# Variants of a minibinder against an ImmA/IrrE family metallo-endopeptidase

The target was an ImmA/IrrE family metallo-endopeptidase from *Clostridium paraputrificum*.

Target sequence: MKRIYELVQQLVKDYNTNDPFILCEELNITYIICNLHPDIHGIYQRASRYSLIFINRELSTEDKYKVCSHELGHALLHADINNYFLMKSNSSHNTSYENDAEEFSKILLQYNHSQS

Starting binder sequence: NPPTLEELRVAGKKAVREEAAASAEPNPKKYKKVALEYIKKLFLAAGSDGAKLIEAANIIQELFELFDELLQ

Here is the predicted structure of the unmutated complex.
Amino acid sequence: MKRIYELVQQLVKDYNTNDPFILCEELNITYIICNLHPDIHGIYQRASRYSLIFINRELSTEDKYKVCSHELGHALLHADINNYFLMKSNSSHNTSYENDAEEFSKILLQYNHSQS
Amino acid sequence: NPPTLEELRVAGKKAVREEAAASAEPNPKKYKKVALEYIKKLFLAAGSDGAKLIEAANIIQELFELFDELLQ
Repeated sequence: MKRIYELVQQLVKDYNTNDPFILCEELNITYIICNLHPDIHGIYQRASRYSLIFINRELSTEDKYKVCSHELGHALLHADINNYFLMKSNSSHNTSYENDAEEFSKILLQYNHSQS
Repeated sequence: NPPTLEELRVAGKKAVREEAAASAEPNPKKYKKVALEYIKKLFLAAGSDGAKLIEAANIIQELFELFDELLQ
């Protein structure tokens, strides 16, 4: 969606990075690499006013980046929704929310500053 | 024996209240540290069971609501 592309474009311009971990730090979103069940790659959760991302410790570095970016998408696009109902890490959730987060992740991780 | 989610709910709230009682001023870093320890235990206890994951997330919400209440 053009809206999601514009969000990514603005983030990269504002913070000079497409690294989702650095963006979390800049946006005051806490990420935690921890032991999760092998079927669960990551979780976004809003708890009170706090935004939290949990990432499965056993993932490859590349997959940790993909998961962090996906959950950051939830944090930015769906802040008022309790996303723990969408905790499964794969594409088993065919909702508009999971589609948005996946699109965000793809655009962010592939973002090329020369395209701006 | 690993604790149940309900045992973790009770223990987590007790730990948050004890941290608040031990501090002369609210300290969000200490509250976050307490919450992170229980979050790790909650997800370990929940595994991949959808209903248990929902319950774990509800417990996490309750812990952070308690933190906000105690900070005020």

All structures and outcomes came from computation, and none was measured in an experiment.

## Aspartate 68 to proline

Changing aspartate 68 to proline in the binder's third helix gave a far poorer predicted binder than the start. Asp68 had formed hydrogen bonds with target Ser48 and Tyr50 and a salt bridge with Arg49. The variant could not be placed reliably on the target, perhaps because proline, lacking a backbone amide hydrogen, disturbed the helix.

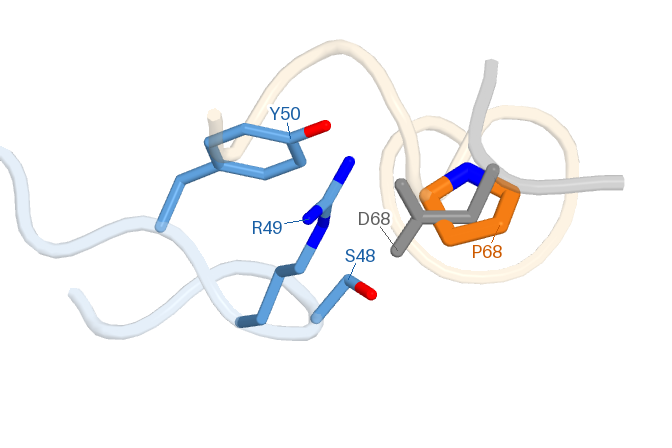
Aspartate 68 (gray) to proline (orange), overlaid on the earlier design's pose, with target Ser48, Arg49 and Tyr50 in blue. Each close-up shows one of several predicted models, with close polar atoms joined by dashes; the description keeps to bonds found in a majority of the models.

## Isoleucine 39 to arginine, phenylalanine 64 to histidine

Isoleucine 39 to arginine in helix 2, with phenylalanine 64 to histidine in helix 3, was far inferior by the score. Ile39 had rested on target Phe54, and binder Phe64 on target Ala47, Tyr50 and Leu52. No trustworthy complex emerged. Both edits put polar groups at hydrophobic contacts, so either could have been responsible.

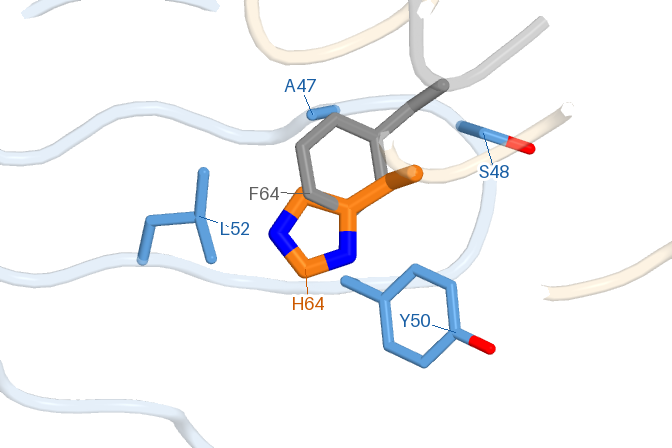
Phenylalanine 64 to histidine, with target Ala47, Tyr50 and Leu52.

## Lysine 40 to methionine, aspartate 68 to tryptophan

Pairing lysine 40 to methionine with aspartate 68 to tryptophan produced a poorer predicted binder. In helix 2, methionine settled against target Ile32 and Cys34, which lysine had only grazed. Tryptophan still lay against target Arg49 but made none of aspartate's polar bonds. The two effects could not be separated.

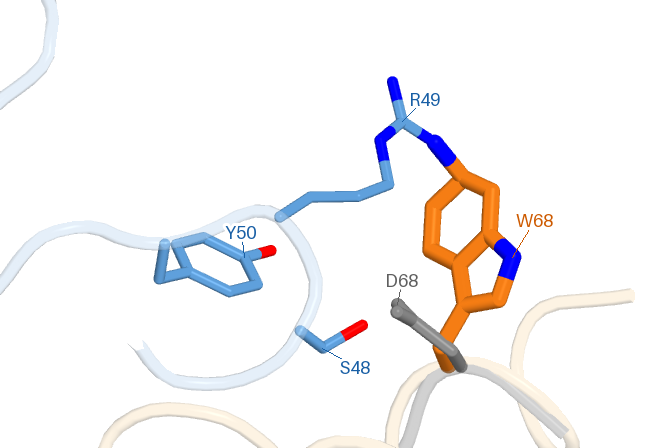
Aspartate 68 to tryptophan, with target Ser48, Arg49 and Tyr50.

## Phenylalanine 43 to tryptophan

Phenylalanine 43 to tryptophan, in helix 2, was superior by the score, and this variant replaced the start as the working design. Both rings contacted target Leu36, Ile43 and Phe54, but the larger indole probably covered that hydrophobic patch more fully. Binder Lys40 also gained contact with target Cys34.

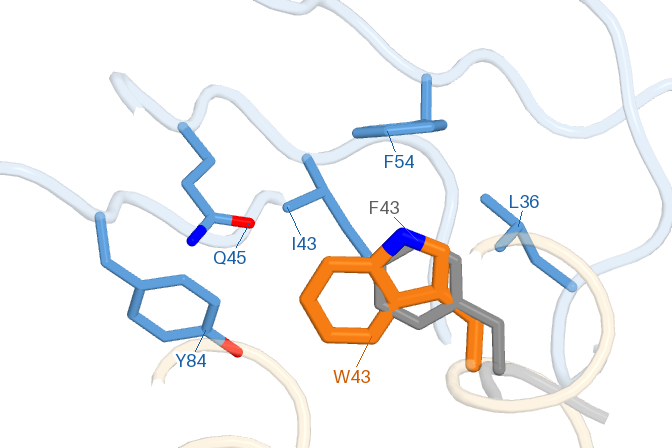
Phenylalanine 43 to tryptophan, with target Leu36, Ile43 and Phe54.

## Alanine 57 to leucine, phenylalanine 64 to leucine

A far poorer predicted binder resulted from alanine 57 to leucine and phenylalanine 64 to leucine, both in helix 3. Leu57 kept the backbone hydrogen bond to target Gln45 but exchanged target Tyr84 for Phe54 and Phe85. Binder Leu64 no longer reached target Ala47, and binder Gln61 lost its bond to the backbone of target Ser48. Added bulk at one site and a missing ring at the other may have unseated the helix.

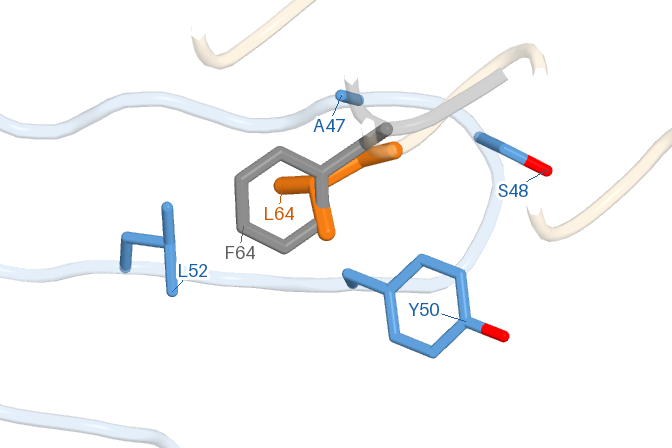
Phenylalanine 64 to leucine, with target Ala47, Tyr50 and Leu52.

## Leucine 44 to tyrosine, phenylalanine 64 to arginine

By the score, leucine 44 to tyrosine with phenylalanine 64 to arginine was greatly inferior to the working design. Position 44, in helix 2, switched from target Asn35 to Leu36. Arginine kept phenylalanine's neighbours and hydrogen-bonded to the backbone of target Ala47 and Tyr50, but binder Lys32, Gln61 and Asp68 lost polar interactions. The new bonds may not have repaid the cost of placing a charge on a hydrophobic surface.

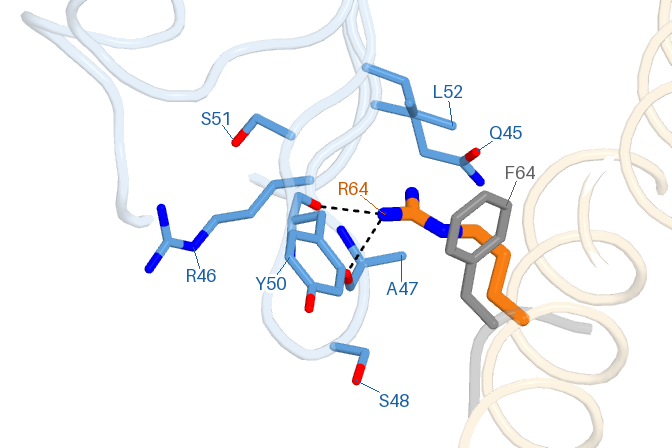
Phenylalanine 64 to arginine, with target Ala47, Tyr50 and Leu52.

## Glutamine 61 to methionine

Glutamine 61 to methionine, in helix 3, left the score essentially unchanged and was not kept. Methionine stayed against target Ala47 and reached Asn82, while giving up the hydrogen bond to the backbone of target Ser48. Extra packing plausibly offset the lost bond.

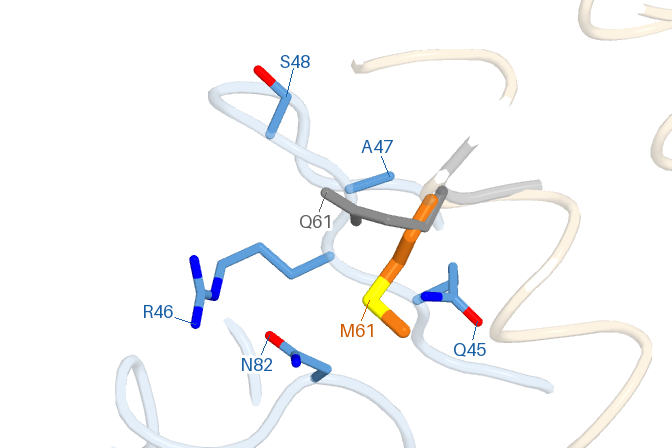
Glutamine 61 to methionine, with target Ala47, Ser48 and Asn82.

## Proline 28 to glutamate, lysine 32 to threonine

Together, proline 28 to glutamate and lysine 32 to threonine made a better predicted binder, and both helix 2 edits entered the working design. Proline had made no lasting contact, whereas glutamate formed a salt bridge with target Arg49 and a hydrogen bond with Tyr50. Threonine gave up lysine's bond to target Thr30, and binder Asp68 let go of target Tyr50. The new charge pair may have helped, but neither edit was tested alone.

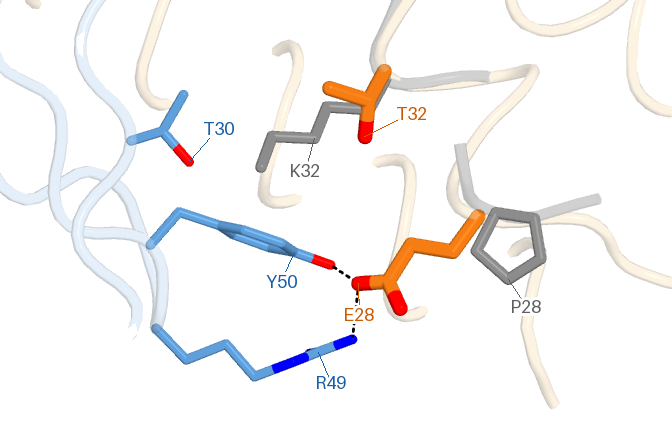
Proline 28 to glutamate and lysine 32 to threonine, with target Thr30, Arg49 and Tyr50.

## Glutamate 28 to isoleucine, tryptophan 43 to isoleucine

The variant combining glutamate 28 to isoleucine and tryptophan 43 to isoleucine was far inferior by the score. Ile28 touched target Tyr50 but could not bond to it or to Arg49. Binder Ile43 retained tryptophan's hydrophobic partners, though presumably covering them less well. Both losses could have contributed.

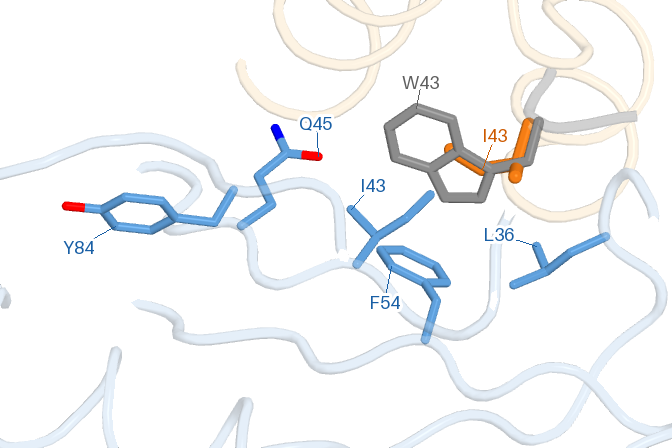
Tryptophan 43 to isoleucine, with target Leu36, Ile43 and Phe54.

## Isoleucine 39 to alanine

Trimming isoleucine 39 to alanine yielded a better predicted binder, which became the working design. Alanine still touched target Phe54. Binder Lys40 gained contact with target Ile32, binder Glu65 met target Ser48, and binder Asp68 recovered its bond to target Tyr50, although binder Glu28 lost its contacts. The smaller side chain may have let the helices settle more comfortably.

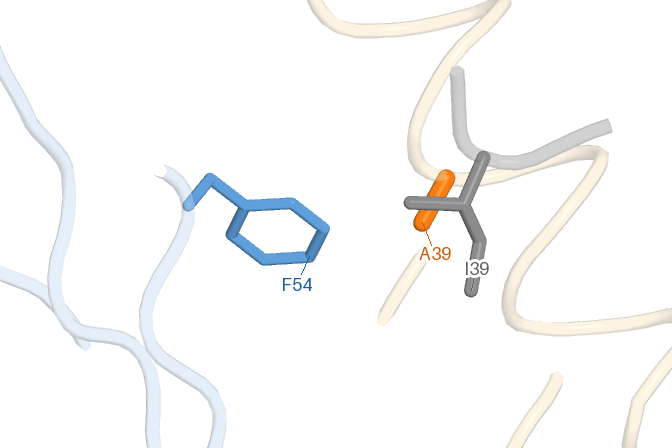
Isoleucine 39 to alanine, with target Phe54.

## Serine 48 to alanine, glutamate 65 to glutamine

Serine 48 to alanine with glutamate 65 to glutamine scored about level, and neither edit was retained. In the binder's loop, alanine leaned on target His37 as serine had, suggesting that this contact needed no hydroxyl. In helix 3, glutamine drew back from target Ser48, while elsewhere binder Glu28 regained its salt bridge.

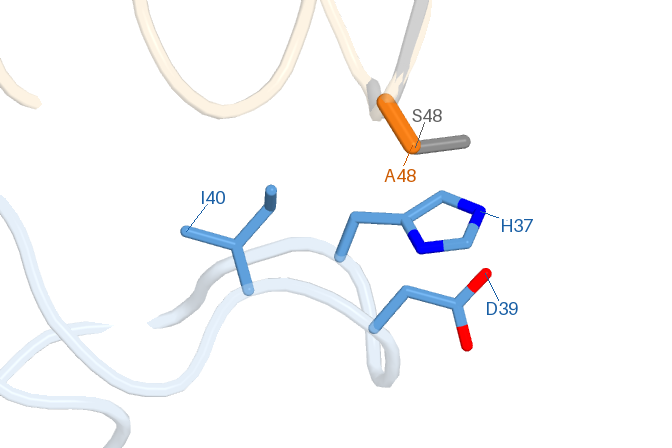
Serine 48 to alanine, with target His37, Asp39 and Ile40.

## Aspartate 68 to glutamine

Aspartate 68 to glutamine gave a comparable predicted binder and was not adopted. Glutamine kept only the hydrogen bond to target Tyr50, but binder Glu28 re-engaged target Arg49 and Tyr50, possibly compensating. The charge at 68 thus seemed dispensable here, consistent with proline's earlier penalty arising from the backbone.

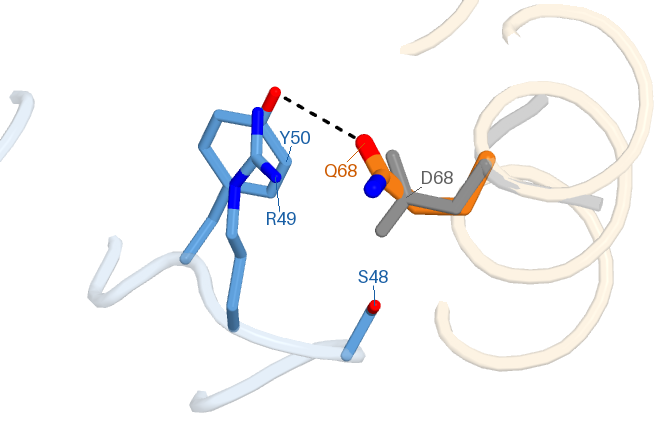
Aspartate 68 to glutamine, with target Ser48, Arg49 and Tyr50.

## Tryptophan 43 to tyrosine, phenylalanine 67 to valine

With tryptophan 43 to tyrosine and phenylalanine 67 to valine, the variant was superior by the score and became the working design. Tyrosine kept target Ile43 and Phe54, traded Leu36 for Tyr84, and added a hydrogen bond to Gln45. Position 67, in helix 3, only brushed target Tyr50 before and after, while binder Glu28 recovered its contacts. A ring with a polar tip appeared to suit position 43, though the valine's share remained unknown.

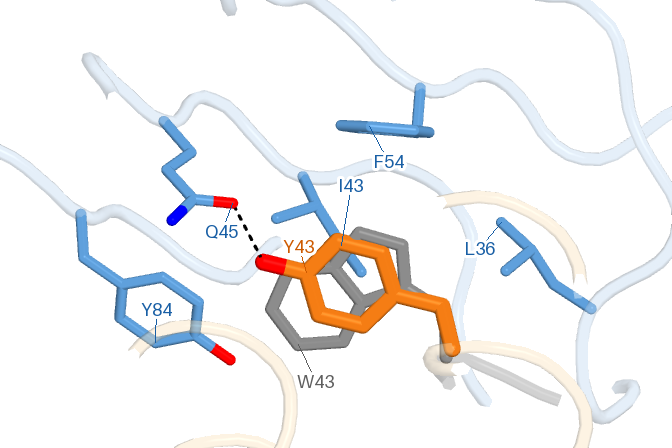
Tryptophan 43 to tyrosine, with target Ile43, Gln45, Phe54 and Tyr84.

## Alanine 39 to leucine

Enlarging alanine 39 to leucine made a poorer predicted binder. Leucine found no partner beyond target Phe54, and binder Leu36 lost contact with target Leu52. As with isoleucine, the extra bulk may have propped the helix away from the target.

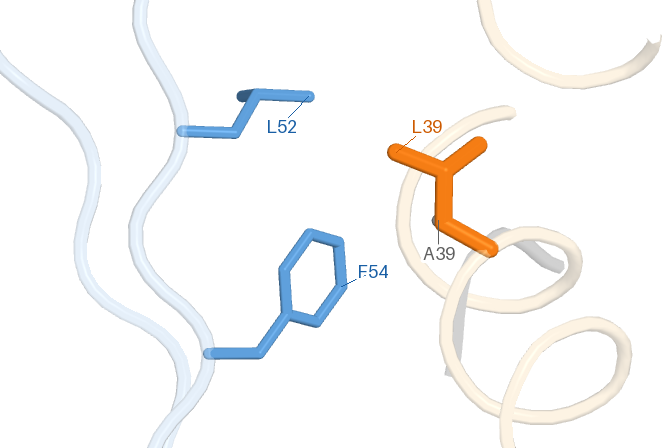
Alanine 39 to leucine, with target Leu52 and Phe54.

## Leucine 36 to arginine, alanine 39 to tryptophan

Leucine 36 to arginine plus alanine 39 to tryptophan, both in helix 2, proved far inferior by the score. Tryptophan spread across target Ile32, Leu52, Ile53 and Phe54, but arginine largely abandoned leucine's contacts with target Thr30, Ile32 and Leu52. Binder Tyr43 and Ala57 also came away from target Tyr84. Crowding, an ill-placed charge or both probably outweighed the new packing.

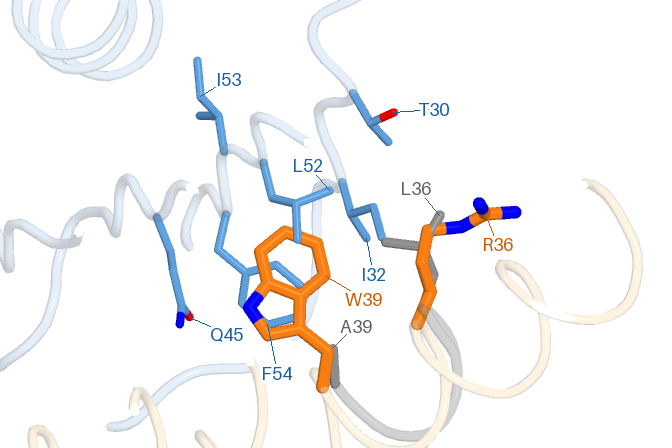
Leucine 36 to arginine and alanine 39 to tryptophan, with target Thr30, Ile32, Leu52 and Phe54.

## Tyrosine 43 to glutamate

Changing tyrosine 43 to glutamate left a poorer predicted binder than the working design. Glutamate still lay against target Ile43 and Phe54 but lost Tyr84 and the bond to Gln45. Binder Leu53 and Ala57 also lost packing. A carboxylate was probably a poor substitute for a ring on this largely hydrophobic patch.

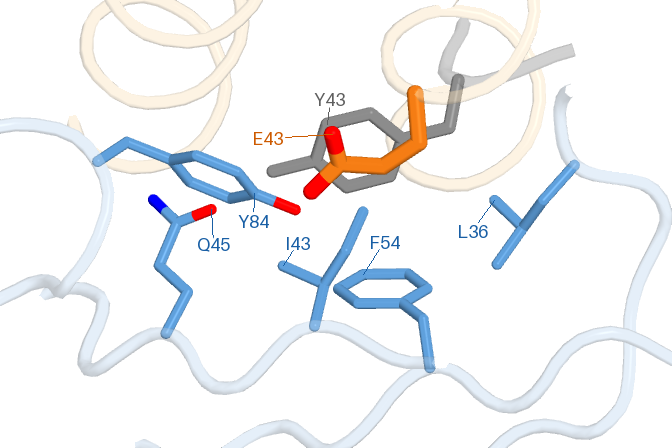
Tyrosine 43 to glutamate, with target Ile43, Gln45, Phe54 and Tyr84.

## The retained edits and what the predictions favored

The best design, far superior to the start by the score and with a confidently modelled interface, carried Glu28, Thr32, Ala39, Tyr43 and Val67.

Final sequence: NPPTLEELRVAGKKAVREEAAASAEPNEKKYTKVALEYAKKLYLAAGSDGAKLIEAANIIQELFELVDELLQ

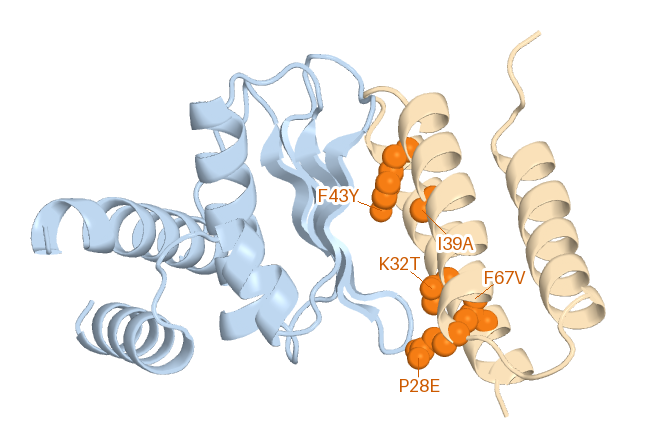
The whole final complex, with the target pale blue, the binder pale orange and side chains differing from the start as orange spheres.

Along binder helix 2, the predictions favored an aromatic residue at 43 over target Ile43 and Phe54, with the best design's tyrosine also bonding to Gln45. They preferred a small side chain at 39, flanked by binder Leu36 and Lys40 against target Ile32. On helix 3, Phe64 covered target Ala47, Tyr50 and Leu52. Every variant replacing it fared far worse, although each carried a second edit. Acidic residues at binder positions 28 and 68 complemented target Arg49 and Tyr50, with glutamine tolerated at 68, and binder positions 48, 61 and 65 also allowed some latitude.

The predictions argued against proline at 68, bulk at 39 and a negative charge at 43. Less directly, from paired edits, they disfavored arginine at the hydrophobic positions 36 and 64.